# Fitting a nanobody to a greasy patch with acidic edges

How can a binder cover exposed hydrophobic side chains while accommodating the charges beside them? This site on a Moritella polyhydroxyalkanoic acid system protein combines leucines, valines and aromatic rings, which favor burial, with glutamates, which need water or polar partners.

Target sequence: MGNIEIIRDHSLPHQQIIRIADKVMLDIAEEYGLTLKWKGDKLHIKHAHTRGYLHADSESIKIKLKLGILLFPVSFVLKKSIEETLDELLPSAACSHK

Starting nanobody (VHH): QVQLQESGGGLVQPGGSLRLSCAASGFTVSSYLMSWVRQAPGEGREWVSSIGARSGKTYYADSVKGRFTIARDNVKNTLYLLMDSLKSDDTAVYYCARFDLRDPSNSVSWGQGTQVTVSS

Predicted complex (target, then binder):
């Protein structure tokens, strides 16, 4: 299975992390024709071969996507794109400690 | 009909360079996500690099980042992979692939592959 799981920690206010999540996923949705719909704290992602969500809570942003097995190169592209955009928009994750 | 034909493979010494080409027909390369995927002897296929459809954004596997460059020529309708600083671990058959996420029945099209061998 072409599965993507991305987790990033943050210490941002809720509204700010939601805006970042929305911006990250809007760019990708335009490129790949994905449908995005917020349901509470989860942004649902839907496409013919892709299903998943982004969950933004007070401590982390989590993205899980499932792609059809024959589309594994697409899963690498999406993962890299999402990670790069998150790393640009999130300030250096605070070392909340151990 | 969609066709992809790779070329430019060969034998090269470590540290050397190669340019792979993928001539496309039956579609416009800039309209689809295009990828290079490789397969070493006895191994599964490994994603190498991709270029986005309209965006033209490029993506690389960590193992090739900084050494390989994906590009396309929309006039010649051709995809390229420029490979520098080649290592023995890069030895593989390299495939060009087109992805069409709007076509569930035919979402991937592959070329026949071109052999790259890195050996001293």

All structures and binding outcomes here are predictions, with no affinity measurements behind them. Numbering is sequential along each chain, not by an antibody scheme. Each variant changes the baseline, the best binder so far, and the residues it touches belong to the target.

## 1. p.Ser105Gly

Q: Binder Ser105, in CDR3, has no lasting target contact. What does removing its side chain do?

A: The change is predicted to be harmless, but offers no gain and is not kept. Glycine makes no lasting contact either.

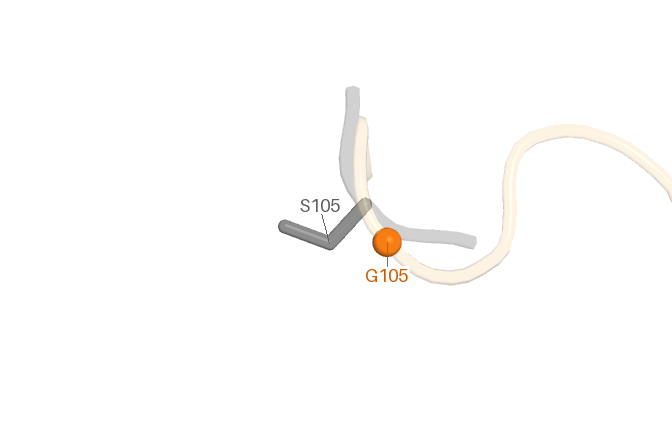
p.Ser105Gly, with the old binder overlaid on the new pose and no target residue near enough to draw; close-ups show old side chains gray, new ones orange and target residues blue. Each close-up shows one of several predicted models, with close polar atoms joined by dashes; only those that persist from model to model count as bonds in the text.

## 2. p.Pro104Asp + p.Ser107Glu

Q: In CDR3, Pro104 grazes target His49, and Ser107 grazes His49 and Leu71. How do two acids fare here?

A: Computed binding goes down, and the baseline stands. No reliable pose emerges, so contacts cannot explain the loss.

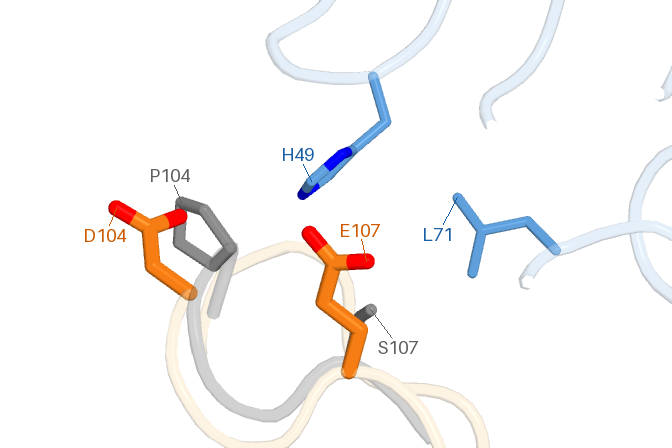
p.Pro104Asp + p.Ser107Glu overlaid on the earlier pose, with target His49 and Leu71.

## 3. p.Ser107Leu

Q: What if binder Ser107, only just reaching target His49 and Leu71, becomes leucine?

A: This is a better predicted binder and becomes the baseline. Leu107 rests against both residues, probably burying nonpolar surface that serine leaves exposed.

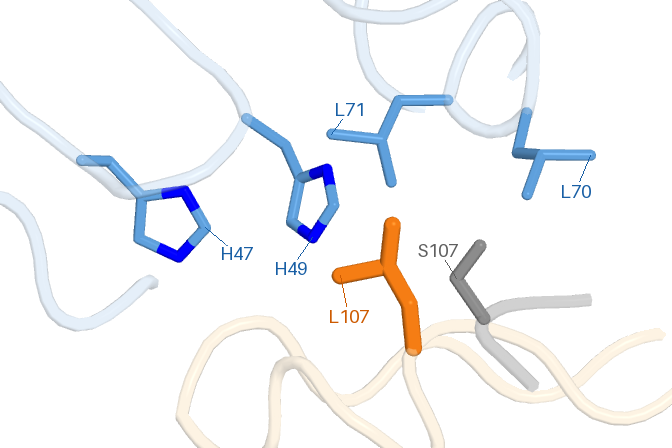
p.Ser107Leu with target His47, His49, Leu70 and Leu71.

## 4. p.Leu33Val + p.Ser35Thr

Q: In CDR1, Leu33 contacts target Tyr32, Val74 and Val77, while Ser35 brushes Pro73. What do two beta-branched replacements do?

A: They are predicted to impair binding and are dropped. Val33 touches target Glu31, Tyr32 and Val77 but misses Val74, and Thr35 has no stable partner. Shorter reach at position 33 may contribute.

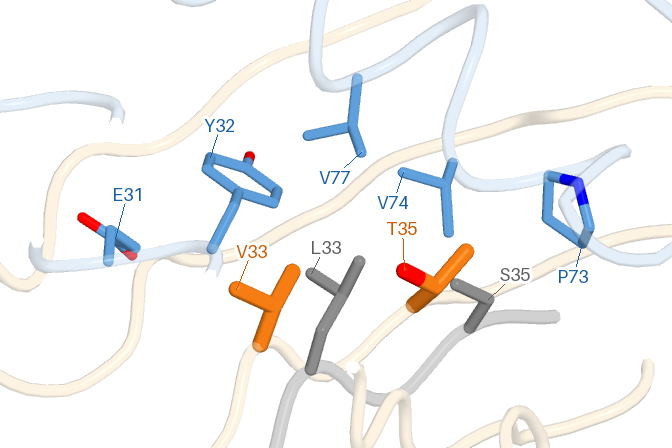
p.Leu33Val + p.Ser35Thr with target Glu31, Tyr32, Pro73, Val74 and Val77.

## 5. p.Gly52Leu + p.Asp103Ser

Q: Gly52 in CDR2 hardly reaches target Glu31, and Asp103 in CDR3 has no regular partner. What follows from adding bulk to one and neutralizing the other?

A: Computed binding goes up, and both changes enter the baseline. Leu52 lies against target Glu31 and Tyr32, while binder Arg54 and Ser55 gain contacts with Glu31. Leucine plausibly fills a gap, though this pair cannot apportion credit.

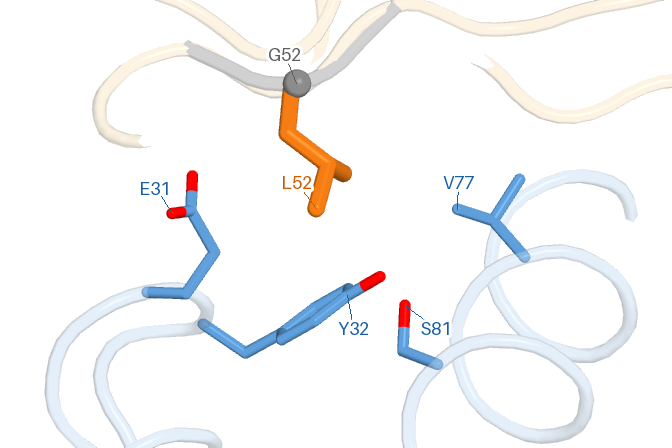
p.Gly52Leu with target Glu31, Tyr32, Val77 and Ser81.

## 6. p.Arg54Lys + p.Lys57Asp

Q: In CDR2, Arg54 lies along target Glu30 and Glu31, with a salt bridge to the first and a backbone hydrogen bond to the second. Lys57 pairs with target Glu84. What if one charge is conserved and the other reversed?

A: The predicted loss is large, so neither change stays. Lys54 keeps only the salt bridge, and Asp57 has no partner. Repulsion between Asp57 and target Glu84 is a likely contributor.

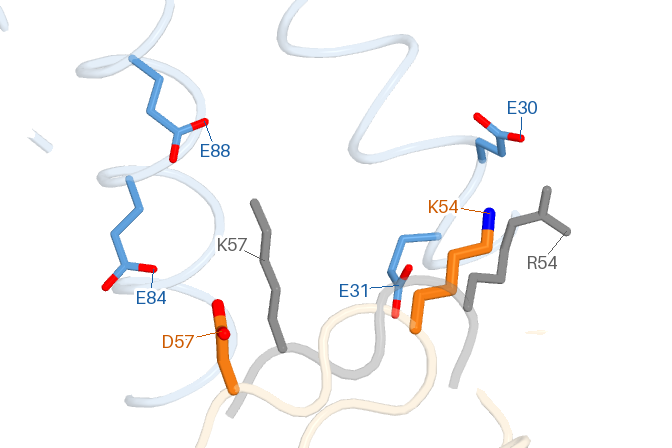
p.Arg54Lys + p.Lys57Asp with target Glu30, Glu31, Glu84 and Glu88.

## 7. p.Ala53Asn + p.Tyr59Val

Q: In CDR2, Ala53 makes a backbone hydrogen bond to target Glu31. Tyr59 spans target Val77, Lys80, Ser81 and Glu84, hydrogen-bonding to the last. How do asparagine and valine compare?

A: They make a much poorer predicted binder and are discarded. Asn53 preserves the backbone bond, but Val59 reaches only Lys80. Valine seems too small to replace a ring lying along the helix.

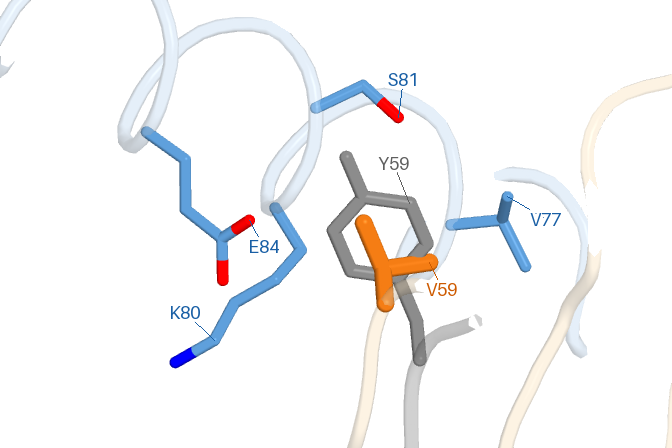
p.Tyr59Val with target Val77, Lys80, Ser81 and Glu84.

## 8. p.Arg102Gly

Q: Arg102 in CDR3 touches target Gly33 and hydrogen-bonds to the backbone of Glu30. What happens without its side chain?

A: The change is predicted to be helpful and is carried forward. Gly102 only skims target Tyr32, Gly33 and His47, but binder Leu101 gains contact with target Leu71 and Leu78. Glycine may let the loop settle closer.

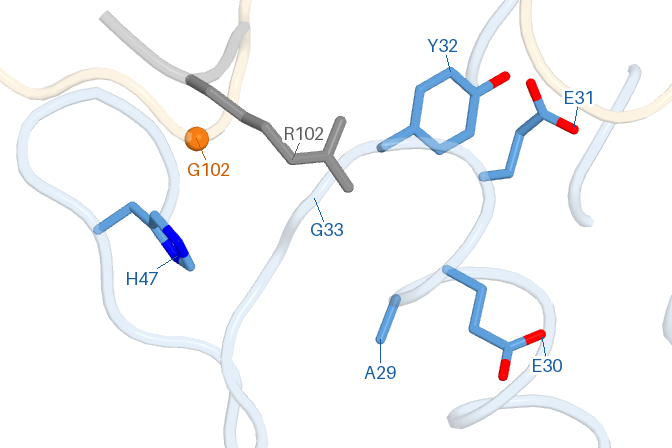
p.Arg102Gly with target Glu30, Tyr32, Gly33 and His47.

## 9. p.Phe99His + p.Leu107Lys

Q: In CDR3, Phe99 covers target Leu71, Pro73 and Val74, and Leu107 meets His49, Leu70 and Leu71. What is the effect of more polar side chains?

A: Computed binding falls sharply, leaving the baseline unchanged. The variant has no dependable pose to inspect, but burying polar groups on this greasy patch is probably costly.

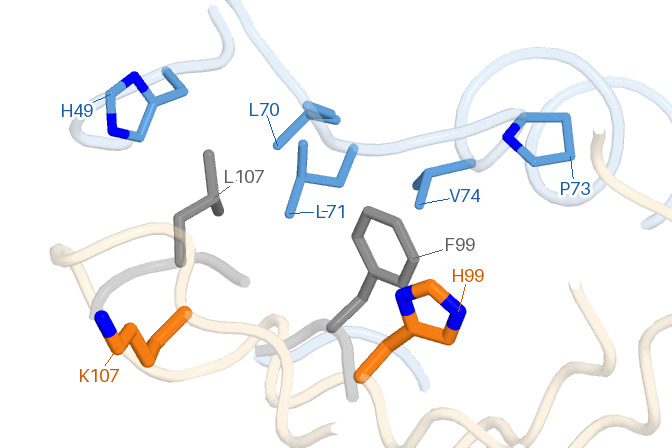
p.Phe99His + p.Leu107Lys with target His49, Leu70, Leu71, Pro73 and Val74.

## 10. p.Phe99Ile + p.Leu107Phe

Q: Suppose binder Phe99 and Leu107, which share target Leu71, change shape but stay hydrophobic?

A: The pair is predicted to be very harmful and is dropped. Ile99 now touches target Phe72, and Phe107 touches His49 and Ile69. Both lose Leu71, as does binder Leu101, suggesting that shape matters alongside hydrophobicity.

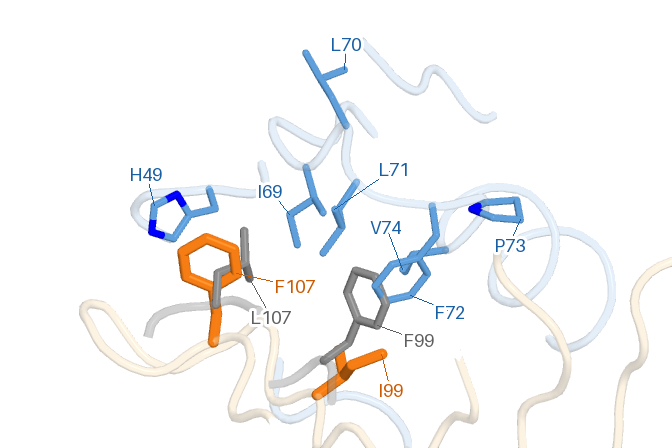
p.Phe99Ile + p.Leu107Phe with target His49 and Ile69 through Val74.

## 11. p.Ala53Tyr + p.Leu107Phe

Q: Binder Ala53 has its backbone bond to target Glu31, and Leu107 contacts His49, Leu70 and Leu71. What do aromatic rings do at both positions?

A: They bring a large predicted loss and are not kept. Crowding is possible, but without a trustworthy pose the cause stays open.

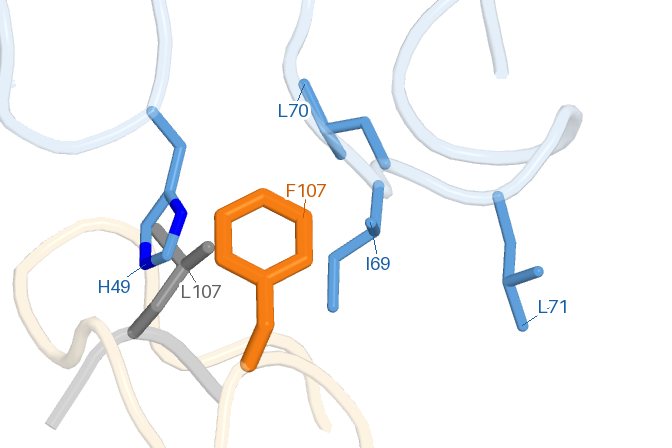
p.Leu107Phe with target His49, Ile69, Leu70 and Leu71.

## 12. p.Lys57Arg + p.Leu107Ser

Q: Binder Lys57 forms a salt bridge with target Glu84, while Leu107 sits against His49, Leu70 and Leu71. How does arginine fare alongside a return to serine?

A: Together they are predicted to improve binding, giving a new baseline. Arg57 bridges target Glu84 and Glu88, Ser107 retains Leu71, and binder Leu101 adds a backbone hydrogen bond to target Thr50. Since leucine earlier outperformed serine, arginine's broad charged group may supply the gain, though it is not tested alone.

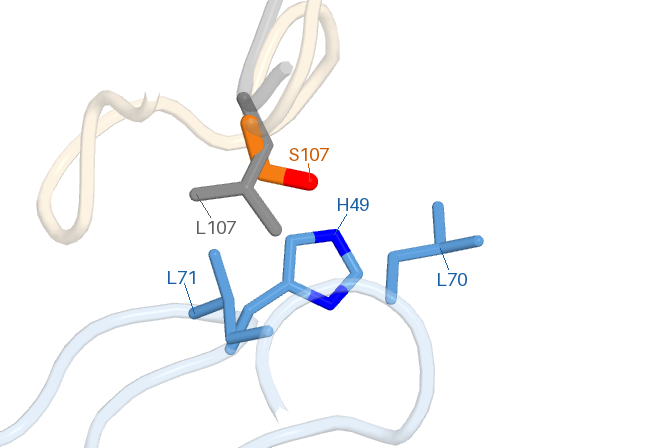
p.Leu107Ser with target His49, Leu70 and Leu71.

## 13. p.Gly102Asp

Q: Binder Gly102 now makes a backbone hydrogen bond to target His47. What does aspartate do here?

A: Computed binding drops steeply, so glycine stays. Asp102 holds no lasting contact, and binder Phe99 loses target Leu71. As with arginine, a larger, charged residue may disturb the loop's fit.

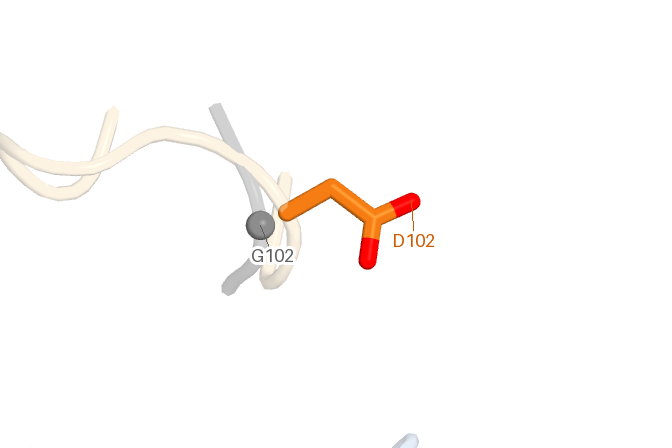
p.Gly102Asp, with the old binder overlaid on the new pose and no target residue near enough to draw.

## 14. p.Ala53Asn + p.Arg54His

Q: Binder Ala53 and Arg54 both make backbone hydrogen bonds to target Glu31, and Arg54 also leans on Glu30 and Glu31. How do asparagine and histidine compare?

A: The variant is a poorer predicted binder and is set aside. Asn53 adds contacts with Glu31, while His54 keeps Glu31 but loses Glu30. The extra hydrogen bonding may not repay the cost of displacing water.

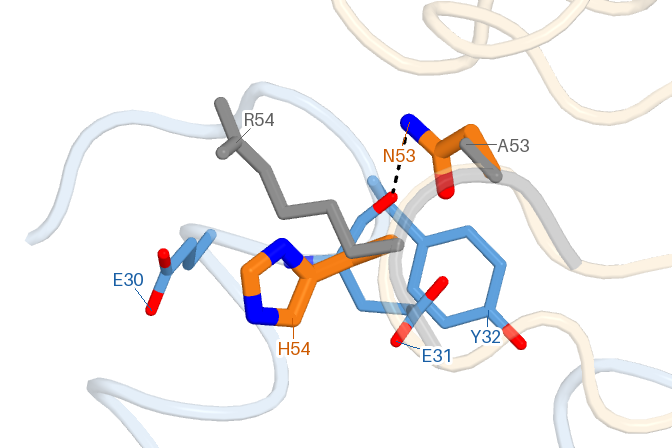
p.Ala53Asn + p.Arg54His with target Glu30, Glu31 and Tyr32.

## 15. p.Arg54Val

Q: What if binder Arg54, beside target Glu30 and Glu31, becomes small and uncharged?

A: Computed binding is about the same, and the baseline keeps arginine. Valine touches both glutamates and preserves the backbone bond, so the positive charge appears dispensable.

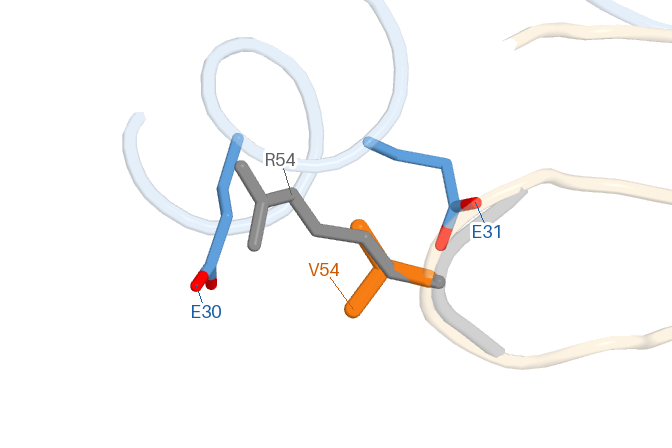
p.Arg54Val with target Glu30 and Glu31.

## 16. p.Tyr59Leu + p.Ser103Gln

Q: Binder Tyr59 stretches across target Val77, Lys80, Ser81 and Glu84, whereas Ser103 grazes His49. What do leucine and glutamine bring?

A: They are predicted to impair binding severely, and neither is retained. Leu59 touches only Ser81, and Gln103 has no stable partner. As with valine, losing tyrosine's ring and hydroxyl is the likelier cause.

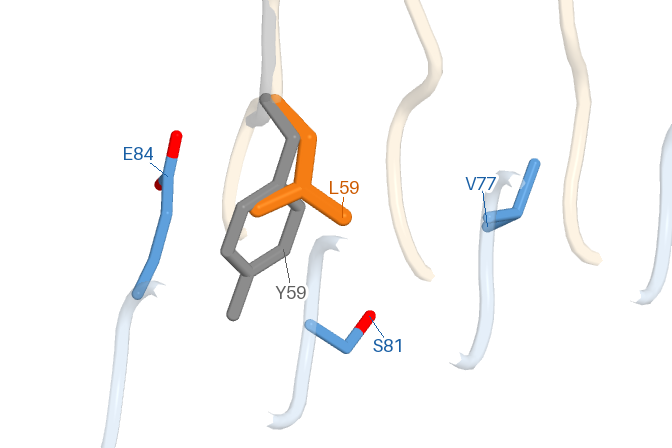
p.Tyr59Leu, with the old binder overlaid on the new pose, beside target Val77, Ser81 and Glu84.

## 17. p.Leu52Gly

Q: Binder Leu52 contacts target Glu31 and Tyr32. What happens when it alone reverts to glycine?

A: The reversal is predicted to be harmful, so leucine stays. Gly52 scarcely reaches Glu31 and loses Tyr32. This isolates a contribution from leucine, probably through filling space.

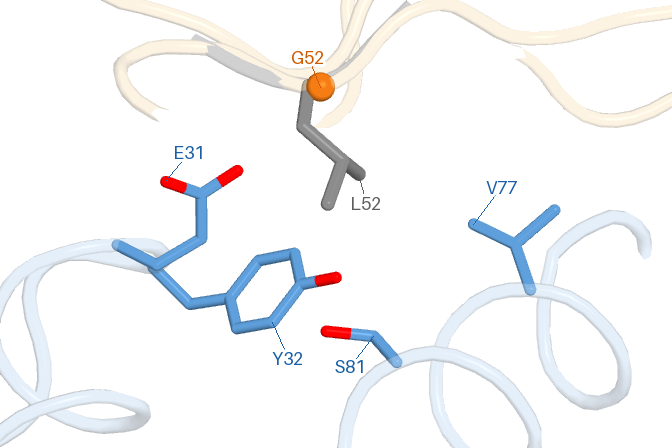
p.Leu52Gly with target Glu31, Tyr32, Val77 and Ser81.

## 18. p.Leu33Arg + p.Arg54Lys

Q: Binder Leu33 touches target Val74, and Arg54 lies along Glu30 and Glu31. How do arginine and lysine fare in their places?

A: This is a far poorer predicted binder, and the baseline holds. No convincing pose is found. A charge beside target Val74 may be responsible, but lysine's share is unknown.

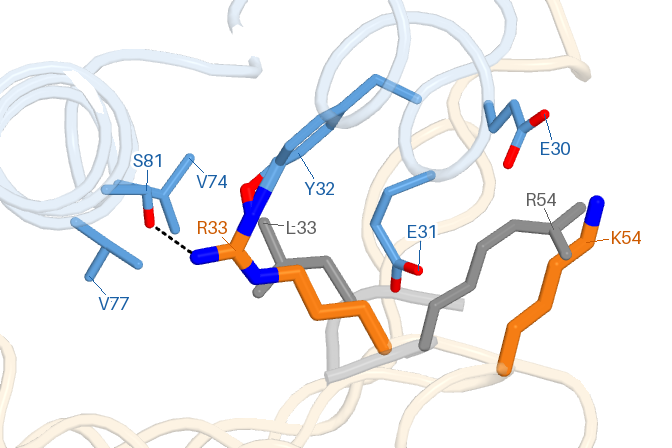
p.Leu33Arg + p.Arg54Lys with target Glu30, Glu31, Tyr32, Val74, Val77 and Ser81.

## What this target wants

The best design is variant 12, a far better predicted binder than the start. Its modelled interface is confident, and its net changes are p.Gly52Leu + p.Lys57Arg + p.Arg102Gly + p.Asp103Ser.

Final sequence: QVQLQESGGGLVQPGGSLRLSCAASGFTVSSYLMSWVRQAPGEGREWVSSILARSGRTYYADSVKGRFTIARDNVKNTLYLLMDSLKSDDTAVYYCARFDLGSPSNSVSWGQGTQVTVSS

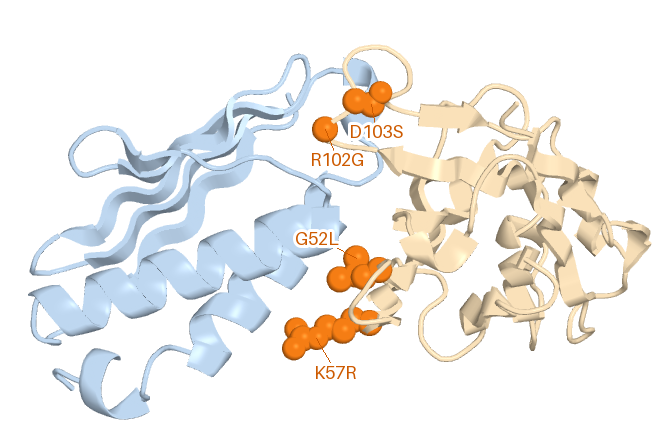
The final complex, with the target pale blue, the binder pale orange and side chains that differ from the start as orange spheres.

The predictions favor well-fitted hydrophobic side chains over the target's Leu71 to Leu78 stretch, supplied by binder Leu33, Trp47, Phe99 and Leu101. Glycine suits binder position 102, apparently by letting CDR3 lie close. At 107, leucine is favored when tested alone, although the best design has serine.

At the acidic edges, they favor binder Leu52 against target Glu31 and Tyr32, CDR2 backbone hydrogen bonds to Glu31, Arg57 reaching target Glu84 and Glu88, and Tyr59 along that helix. Binder position 54 accepts arginine or valine.

They disfavor glycine at binder position 52 and aspartate or arginine at 102. Paired changes argue, less certainly, against an acid at 57, aliphatic replacements for Tyr59, enlarging Ala53, replacing Leu33 or Phe99, and putting a charge or phenylalanine at 107.